# Mutating an antibody against a YCII-related domain

The antibody Fv studied here covered a glutamate-rich stretch of β-strands, along with the flanking helices and loops, on a YCII-related domain-containing protein from a Rhodospirillaceae bacterium. Every structure and effect described was computed, not measured.

Target: MPKFEAAIYNSRARDAKIGGQQPSGISADWANVRFVEVEAMNENMALIKLDQDYPKKDGYVVEEITPV

Starting antibody: VH: EVQLVESGGGLMRPGGSLKLSCAASGFSISFSGMSWVRQTPEKRLEWVAYINYDGSEKYYADTEKGRFTISRDNAKNTLYLQLSSLKIEDTAMYYCVRGPLSPRLKSYWGQGTSVTVSS VL: DIKMTQSPSSMYASLGERVTFTCKASQDVDDELSWFQQRPGKSPKTLIYRATNLEDGVPSRFSGSGSGQDYSLTISSLEYEDMGVYFCLQTFYRPSTFGGGTKLELK

H: and L: mark heavy- and light-chain residues, numbered sequentially along each chain; unprefixed residues are the target's. Each trial was built on and compared with the reference, the best design up to that point.

## 1. H:R104V

H:Arg104, in CDR-H3, formed a salt bridge with Glu5. Valine left predicted binding about the same. It packed against Phe35 instead, suggesting that the bridge was replaceable in this setting.

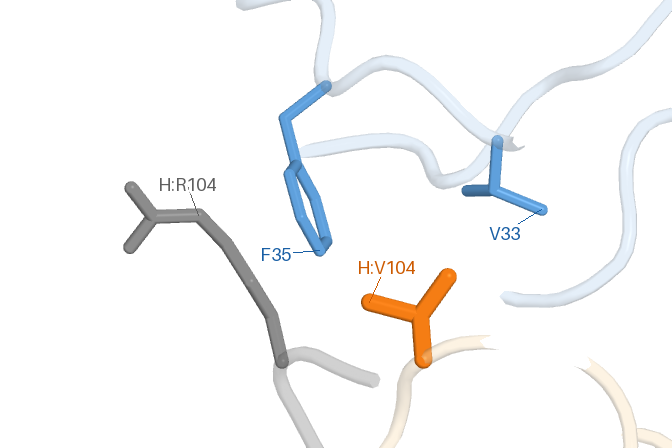
H:R104V near Val33 and Phe35, with the old binder overlaid on the new pose (old side chain gray, new orange, target blue). Each close-up shows one of several predicted models, with close polar atoms joined by dashes; the text goes by what most predictions agree on, which may be fewer bonds.

## 2. H:R104Y/L:D30G

Alongside the Glu5 partner, this trial changed CDR-L1's L:Asp30, which paired with Lys17 and hydrogen-bonded to Asn32. The modelled interface deteriorated. Tyrosine lay against Glu5, Phe35 and Thr66, but glycine only grazed Lys17 and Asn32. Losing that side chain may have mattered, though neither mutation was isolated.

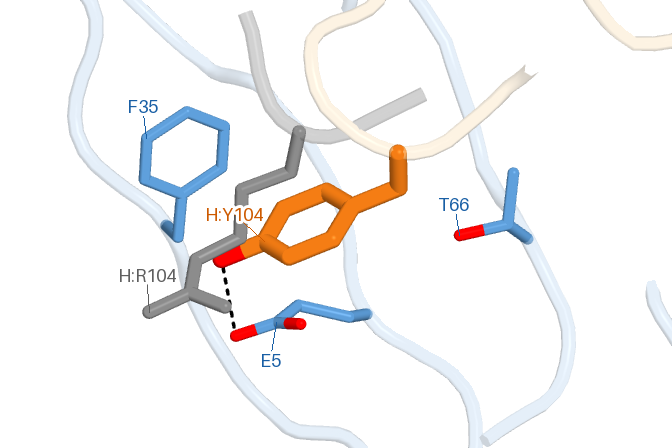
H:R104Y with Glu5, Phe35 and Thr66.

## 3. L:D30E/L:R50E

L:Asp30 held Lys17 and Asn32, while L:Arg50 in CDR-L2 hydrogen-bonded to the Val33 backbone. With glutamate at both positions, the design performed similarly in silico. The Lys17 salt bridge survived and the hydrogen bonds vanished, so they probably contributed little.

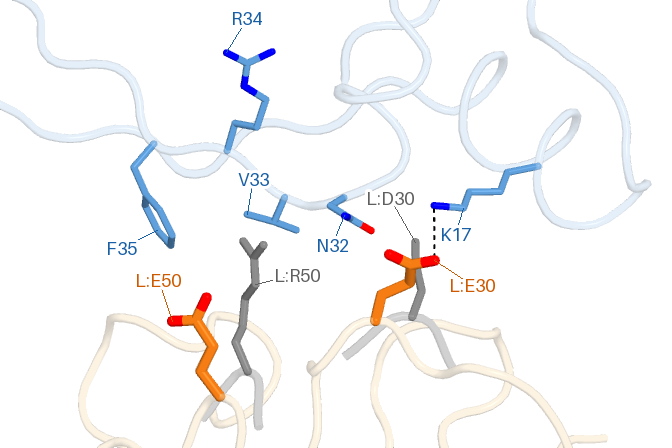
L:D30E/L:R50E with Lys17, Asn32, Val33, Arg34 and Phe35.

## 4. H:F31Y/H:R104L

H:Phe31, in CDR-H1, rested on Glu43, Asn44, Leu47 and Ile65, and H:Arg104 paired with Glu5. The modelled interaction was essentially unchanged. Tyrosine kept the backbone hydrogen bond to Ile65 and added a hydrogen bond to Asn44. Leucine found no lasting partner, again suggesting a dispensable bridge.

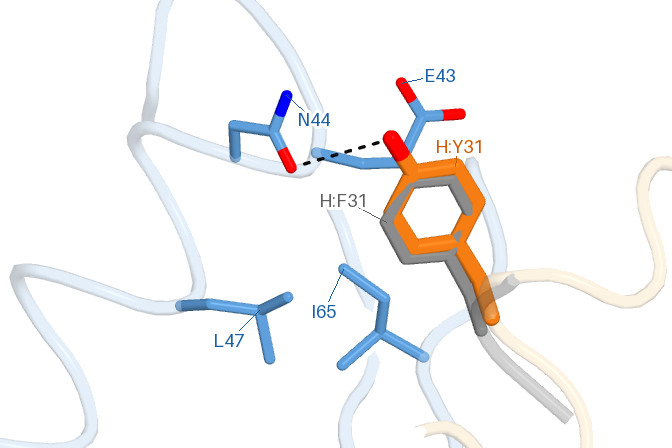
H:F31Y with Glu43, Asn44, Leu47 and Ile65.

## 5. H:P100H/L:D30L

H:Pro100, in CDR-H3, had no stable target contact, whereas L:Asp30 engaged Lys17 and Asn32. The pair was predicted to boost binding and became the reference.

Leucine packed against Lys17 and Asn32. Histidine merely brushed Glu64, but neighbouring H:Leu101 gained Val33 packing and a backbone hydrogen bond to Glu64. Removing proline may have let the loop settle, although either mutation could be responsible.

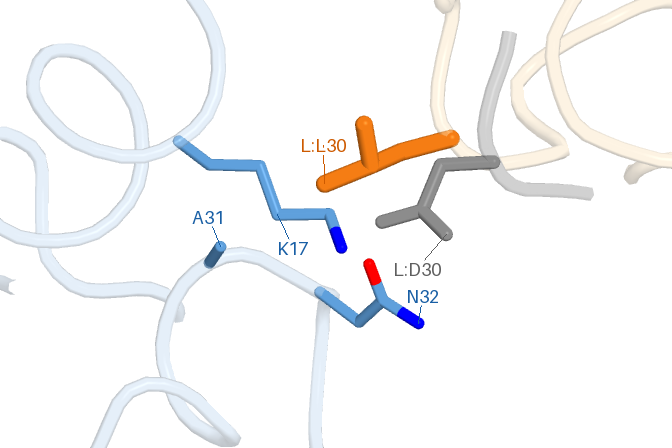
L:D30L with Lys17, Ala31 and Asn32.

## 6. H:R104V

In the new reference, H:Arg104 paired with Glu5 and touched Val68. This time valine underperformed in silico. It lay against Glu64, the pose shifted, and H:Leu101 lost its Val33 and Glu63 packing and its Glu64 hydrogen bond. Arginine apparently mattered more once the loop had these contacts to support.

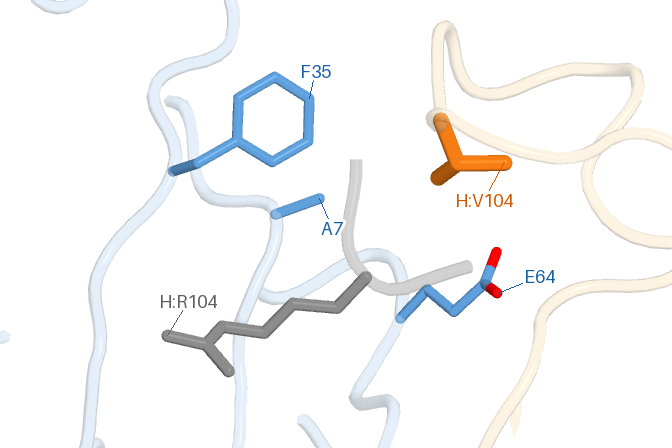
H:R104V near Ala7, Phe35 and Glu64, with the old binder overlaid on the new pose.

## 7. H:L105R/L:Y93R

H:Leu105 in CDR-H3 packed on Thr66, and L:Tyr93 in CDR-L3 on Ile18. The modelled interaction got much weaker. H:Arg105 bonded to Glu5 and Thr66, and L:Arg93 still touched Ile18, but H:Leu101 lost Val33 and Glu64. The new polar contacts seemingly could not offset a disturbed CDR-H3.

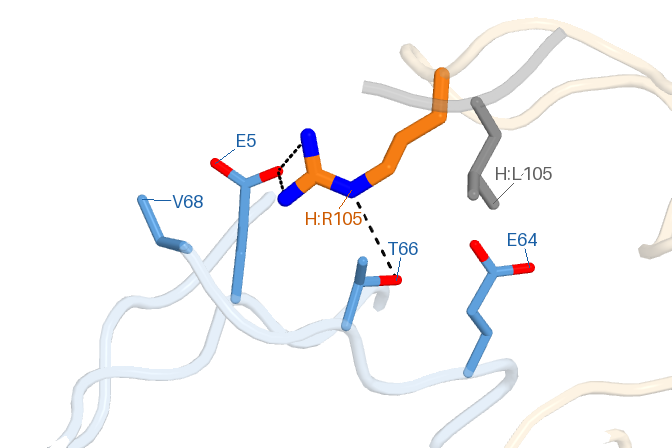
H:L105R with Glu5, Glu64, Thr66 and Val68.

## 8. H:Y50V/L:Y93F

H:Tyr50, in CDR-H2, hydrogen-bonded to Glu63, and L:Tyr93 touched Ile18. These mutations were predicted to diminish binding. Phenylalanine preserved the Ile18 contact, but valine lost touch with the target, and CDR-H3's backbone bonds to Glu64 disappeared. The missing H:Tyr50 is the likelier cause, though it was not tested alone.

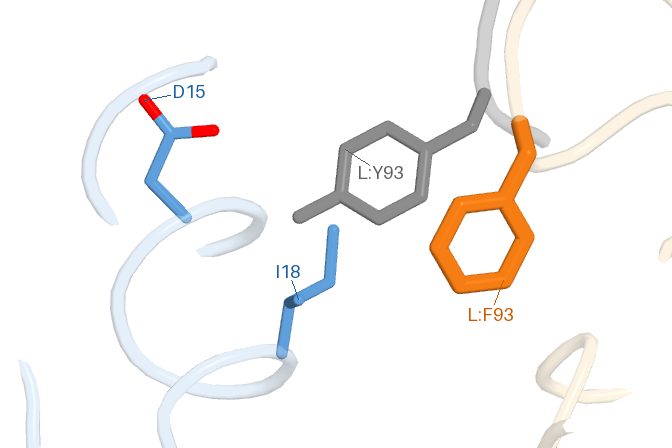
L:Y93F with Asp15 and Ile18.

## 9. H:S102N

H:Ser102, in CDR-H3, hydrogen-bonded to Glu5, packed against Phe35 and bound Glu64 through its backbone. Asparagine made the modelled interface deteriorate. Only the backbone bond remained, suggesting that this spot suits a small hydroxyl better than a longer amide.

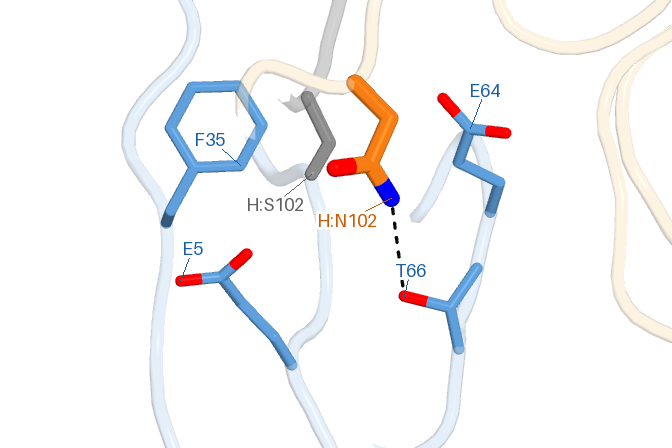
H:S102N with Glu5, Phe35, Glu64 and Thr66.

## 10. H:L101H

H:Leu101 lay against Val33, Glu63 and Glu64. Histidine made no appreciable difference to predicted binding. It kept the backbone bond to Glu64, reached Ala7 and Phe35, and hydrogen-bonded to Glu63. This partly polar site seemed to accept either side chain.

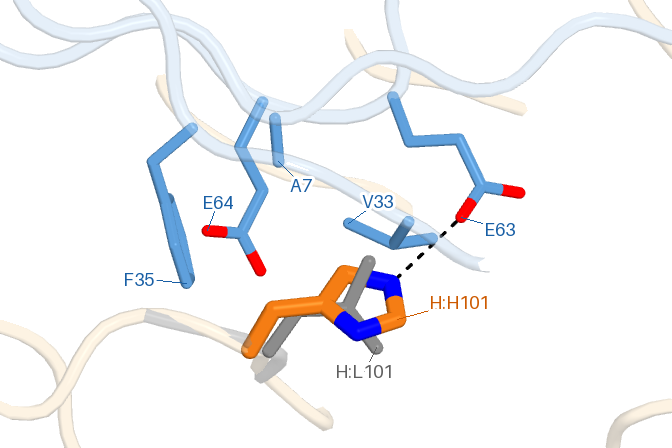
H:L101H with Ala7, Val33, Phe35, Glu63 and Glu64.

## 11. L:F92R

L:Phe92, in CDR-L3, packed against Arg14 and Ile18. With arginine there, the modelled interaction got weaker. The new side chain only skimmed Asn32 and Val33, and nearby light-chain contacts with Arg14, Lys17 and Ile18 were lost. A positive charge probably fits poorly beside these basic residues.

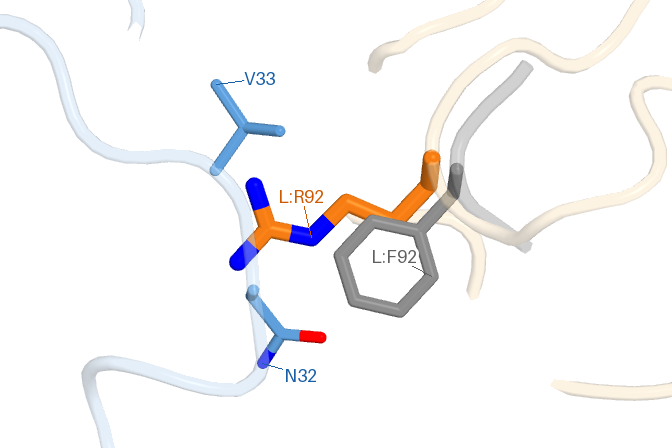
L:F92R near Asn32 and Val33, with the old binder overlaid on the new pose.

## 12. H:L101H/H:S102Y

Both original residues bound Glu64 through their backbones, with H:Leu101 also touching Val33 and H:Ser102 touching Glu5 and Phe35. The double mutant underperformed badly in silico. Tyrosine packed on Ala7 and Glu64, histidine hardly reached Glu63, and both backbone bonds were gone. Since histidine alone was tolerated, tyrosine's bulk, by itself or in combination, likely displaced the loop.

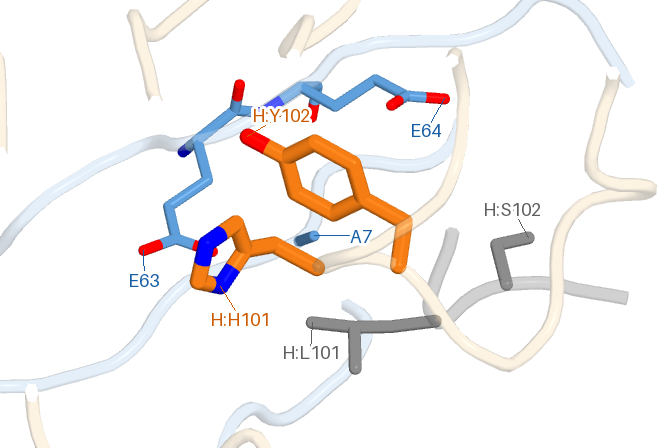
H:L101H/H:S102Y near Ala7, Glu63 and Glu64, with the old binder overlaid on the new pose.

## 13. H:S30L/L:Y93R

H:Ser30, in CDR-H1, had no persistent target contact, and L:Tyr93 rested on Ile18. The modelled interface improved, and both mutations entered the reference.

L:Arg93 kept Ile18 and formed a salt bridge with Asp15, while L:Arg94 no longer sat near the like-charged Arg14. H:Leu30 made no lasting contact, so better charge matching is the plausible but unproven explanation.

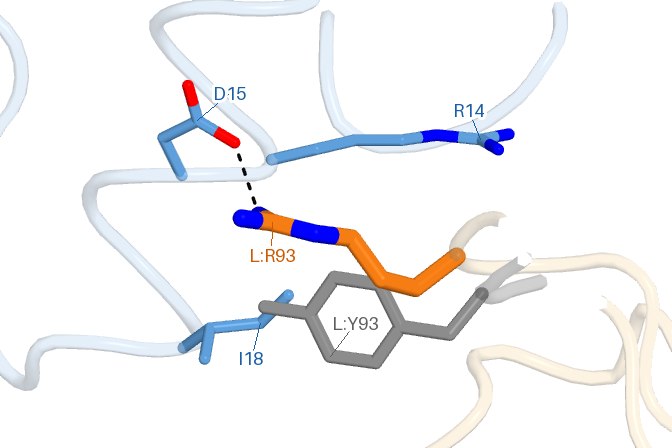
L:Y93R with Arg14, Asp15 and Ile18.

## 14. L:F92L

L:Phe92 packed on Arg14 and Ile18 and now also bound Arg14 through its backbone. Leucine outperformed it in silico and was carried forward. The packing persisted without the hydrogen bond, and H:Phe31 gained a backbone bond to Ile65 and contacts with Thr66 and Pro67. A smaller nonpolar side chain may have let the whole Fv seat better.

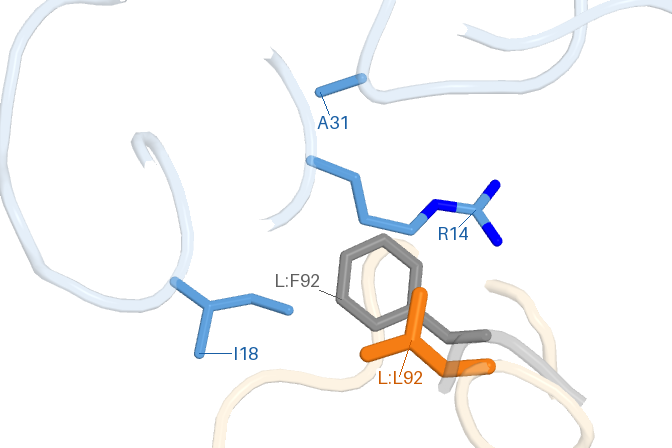
L:F92L with Arg14, Ile18 and Ala31.

## 15. H:N52L/H:L105R

H:Asn52, in CDR-H2, had no regular partner on the target, while H:Leu105 packed on Glu64 and Thr66. The pair was predicted to diminish binding sharply. H:Leu52 touched Glu63, but H:Tyr50 lost its hydrogen bond there. H:Arg105 retained only Thr66, and H:Leu101 left Val33. Either mutation could have unsettled the strand contacts.

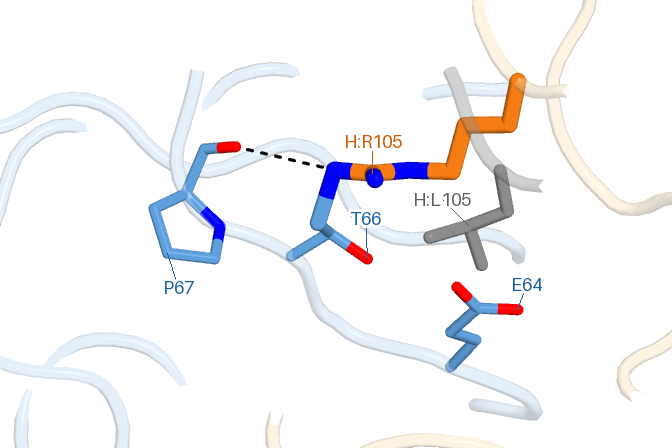
H:L105R with Glu64, Thr66 and Pro67.

## 16. H:S32T

H:Ser32, in CDR-H1, lay against Glu64. The modelled interaction held steady with threonine, which made the same contact. The extra methyl group apparently fitted without adding anything.

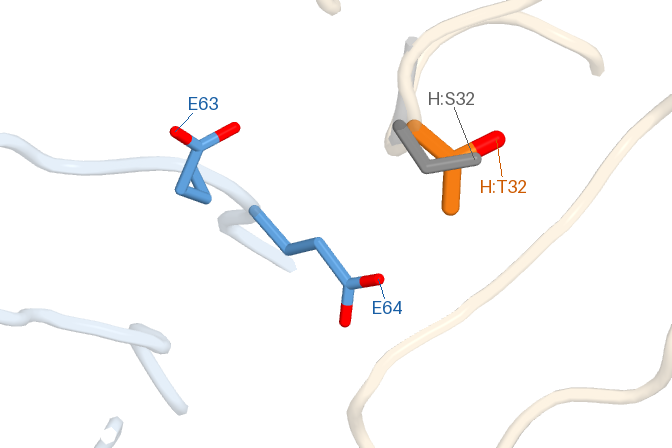
H:S32T with Glu63 and Glu64.

## 17. H:D54N/H:L105R

H:Asp54, in CDR-H2, had no stable contact in this reference, and H:Leu105 covered Glu64 and Thr66. The modelled interface deteriorated severely. Asparagine hydrogen-bonded to Glu43 and arginine paired with Glu5, but the pose shifted and H:Phe31 lost its backbone bond to Ile65. The new bonds seem to have come at the expense of the overall fit.

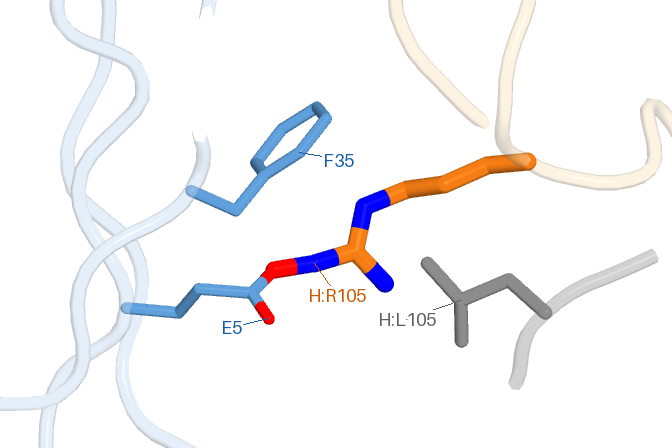
H:L105R near Glu5 and Phe35, with the old binder overlaid on the new pose.

## 18. H:L105R

Here H:Leu105, with its Glu64 and Thr66 packing, was replaced alone. The modelled interaction became far weaker. Arginine kept only Thr66, the pose shifted, and H:Tyr50 lost Glu63. This mutation could therefore account for the large losses in trials 7, 15 and 17. Despite the acidic surroundings, the position seems to need compact nonpolar packing.

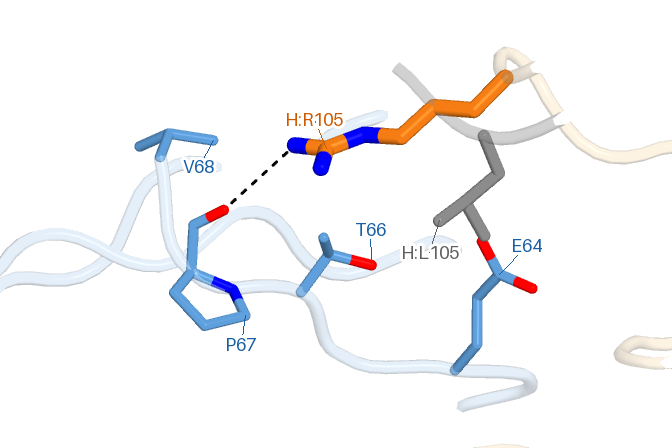
H:L105R with Glu64, Thr66, Pro67 and Val68.

## What this target wants from a binder

The best design came from trial 14 and carried H:S30L/H:P100H/L:D30L/L:F92L/L:Y93R. It far outperformed the starting antibody in silico, with a confidently predicted interface.

Final antibody: VH: EVQLVESGGGLMRPGGSLKLSCAASGFSILFSGMSWVRQTPEKRLEWVAYINYDGSEKYYADTEKGRFTISRDNAKNTLYLQLSSLKIEDTAMYYCVRGHLSPRLKSYWGQGTSVTVSS VL: DIKMTQSPSSMYASLGERVTFTCKASQDVLDELSWFQQRPGKSPKTLIYRATNLEDGVPSRFSGSGSGQDYSLTISSLEYEDMGVYFCLQTLRRPSTFGGGTKLELK

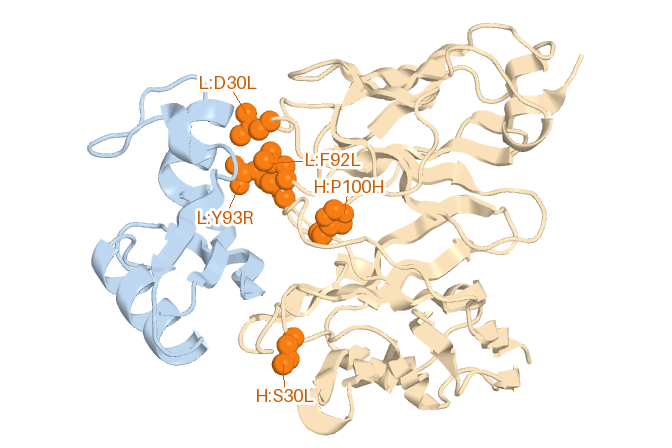
The final complex, with the target pale blue, the binder pale orange and side chains that differ from the start as orange spheres.

Over the strands, the predictions favor a CDR-H3 whose backbone hydrogen-bonds to Glu64. That loop did best with leucine or histidine at H:101, a small serine at H:102 facing Glu5 and Phe35, arginine at H:104 pairing with Glu5 and Glu37, and leucine at H:105 against Glu64 and Thr66. Beside it, they favor H:Tyr50 bonding to Glu63 and an aromatic residue at H:31 whose backbone meets Ile65.

On the helix bearing Arg14, Lys17 and Ile18, they favor leucine at L:92 and, less certainly, leucine at L:30 and arginine at L:93 facing Asp15.

They disfavor larger residues at H:102, arginine at H:105 or L:92, and new polar contacts gained at the cost of CDR-H3's hold on the strands.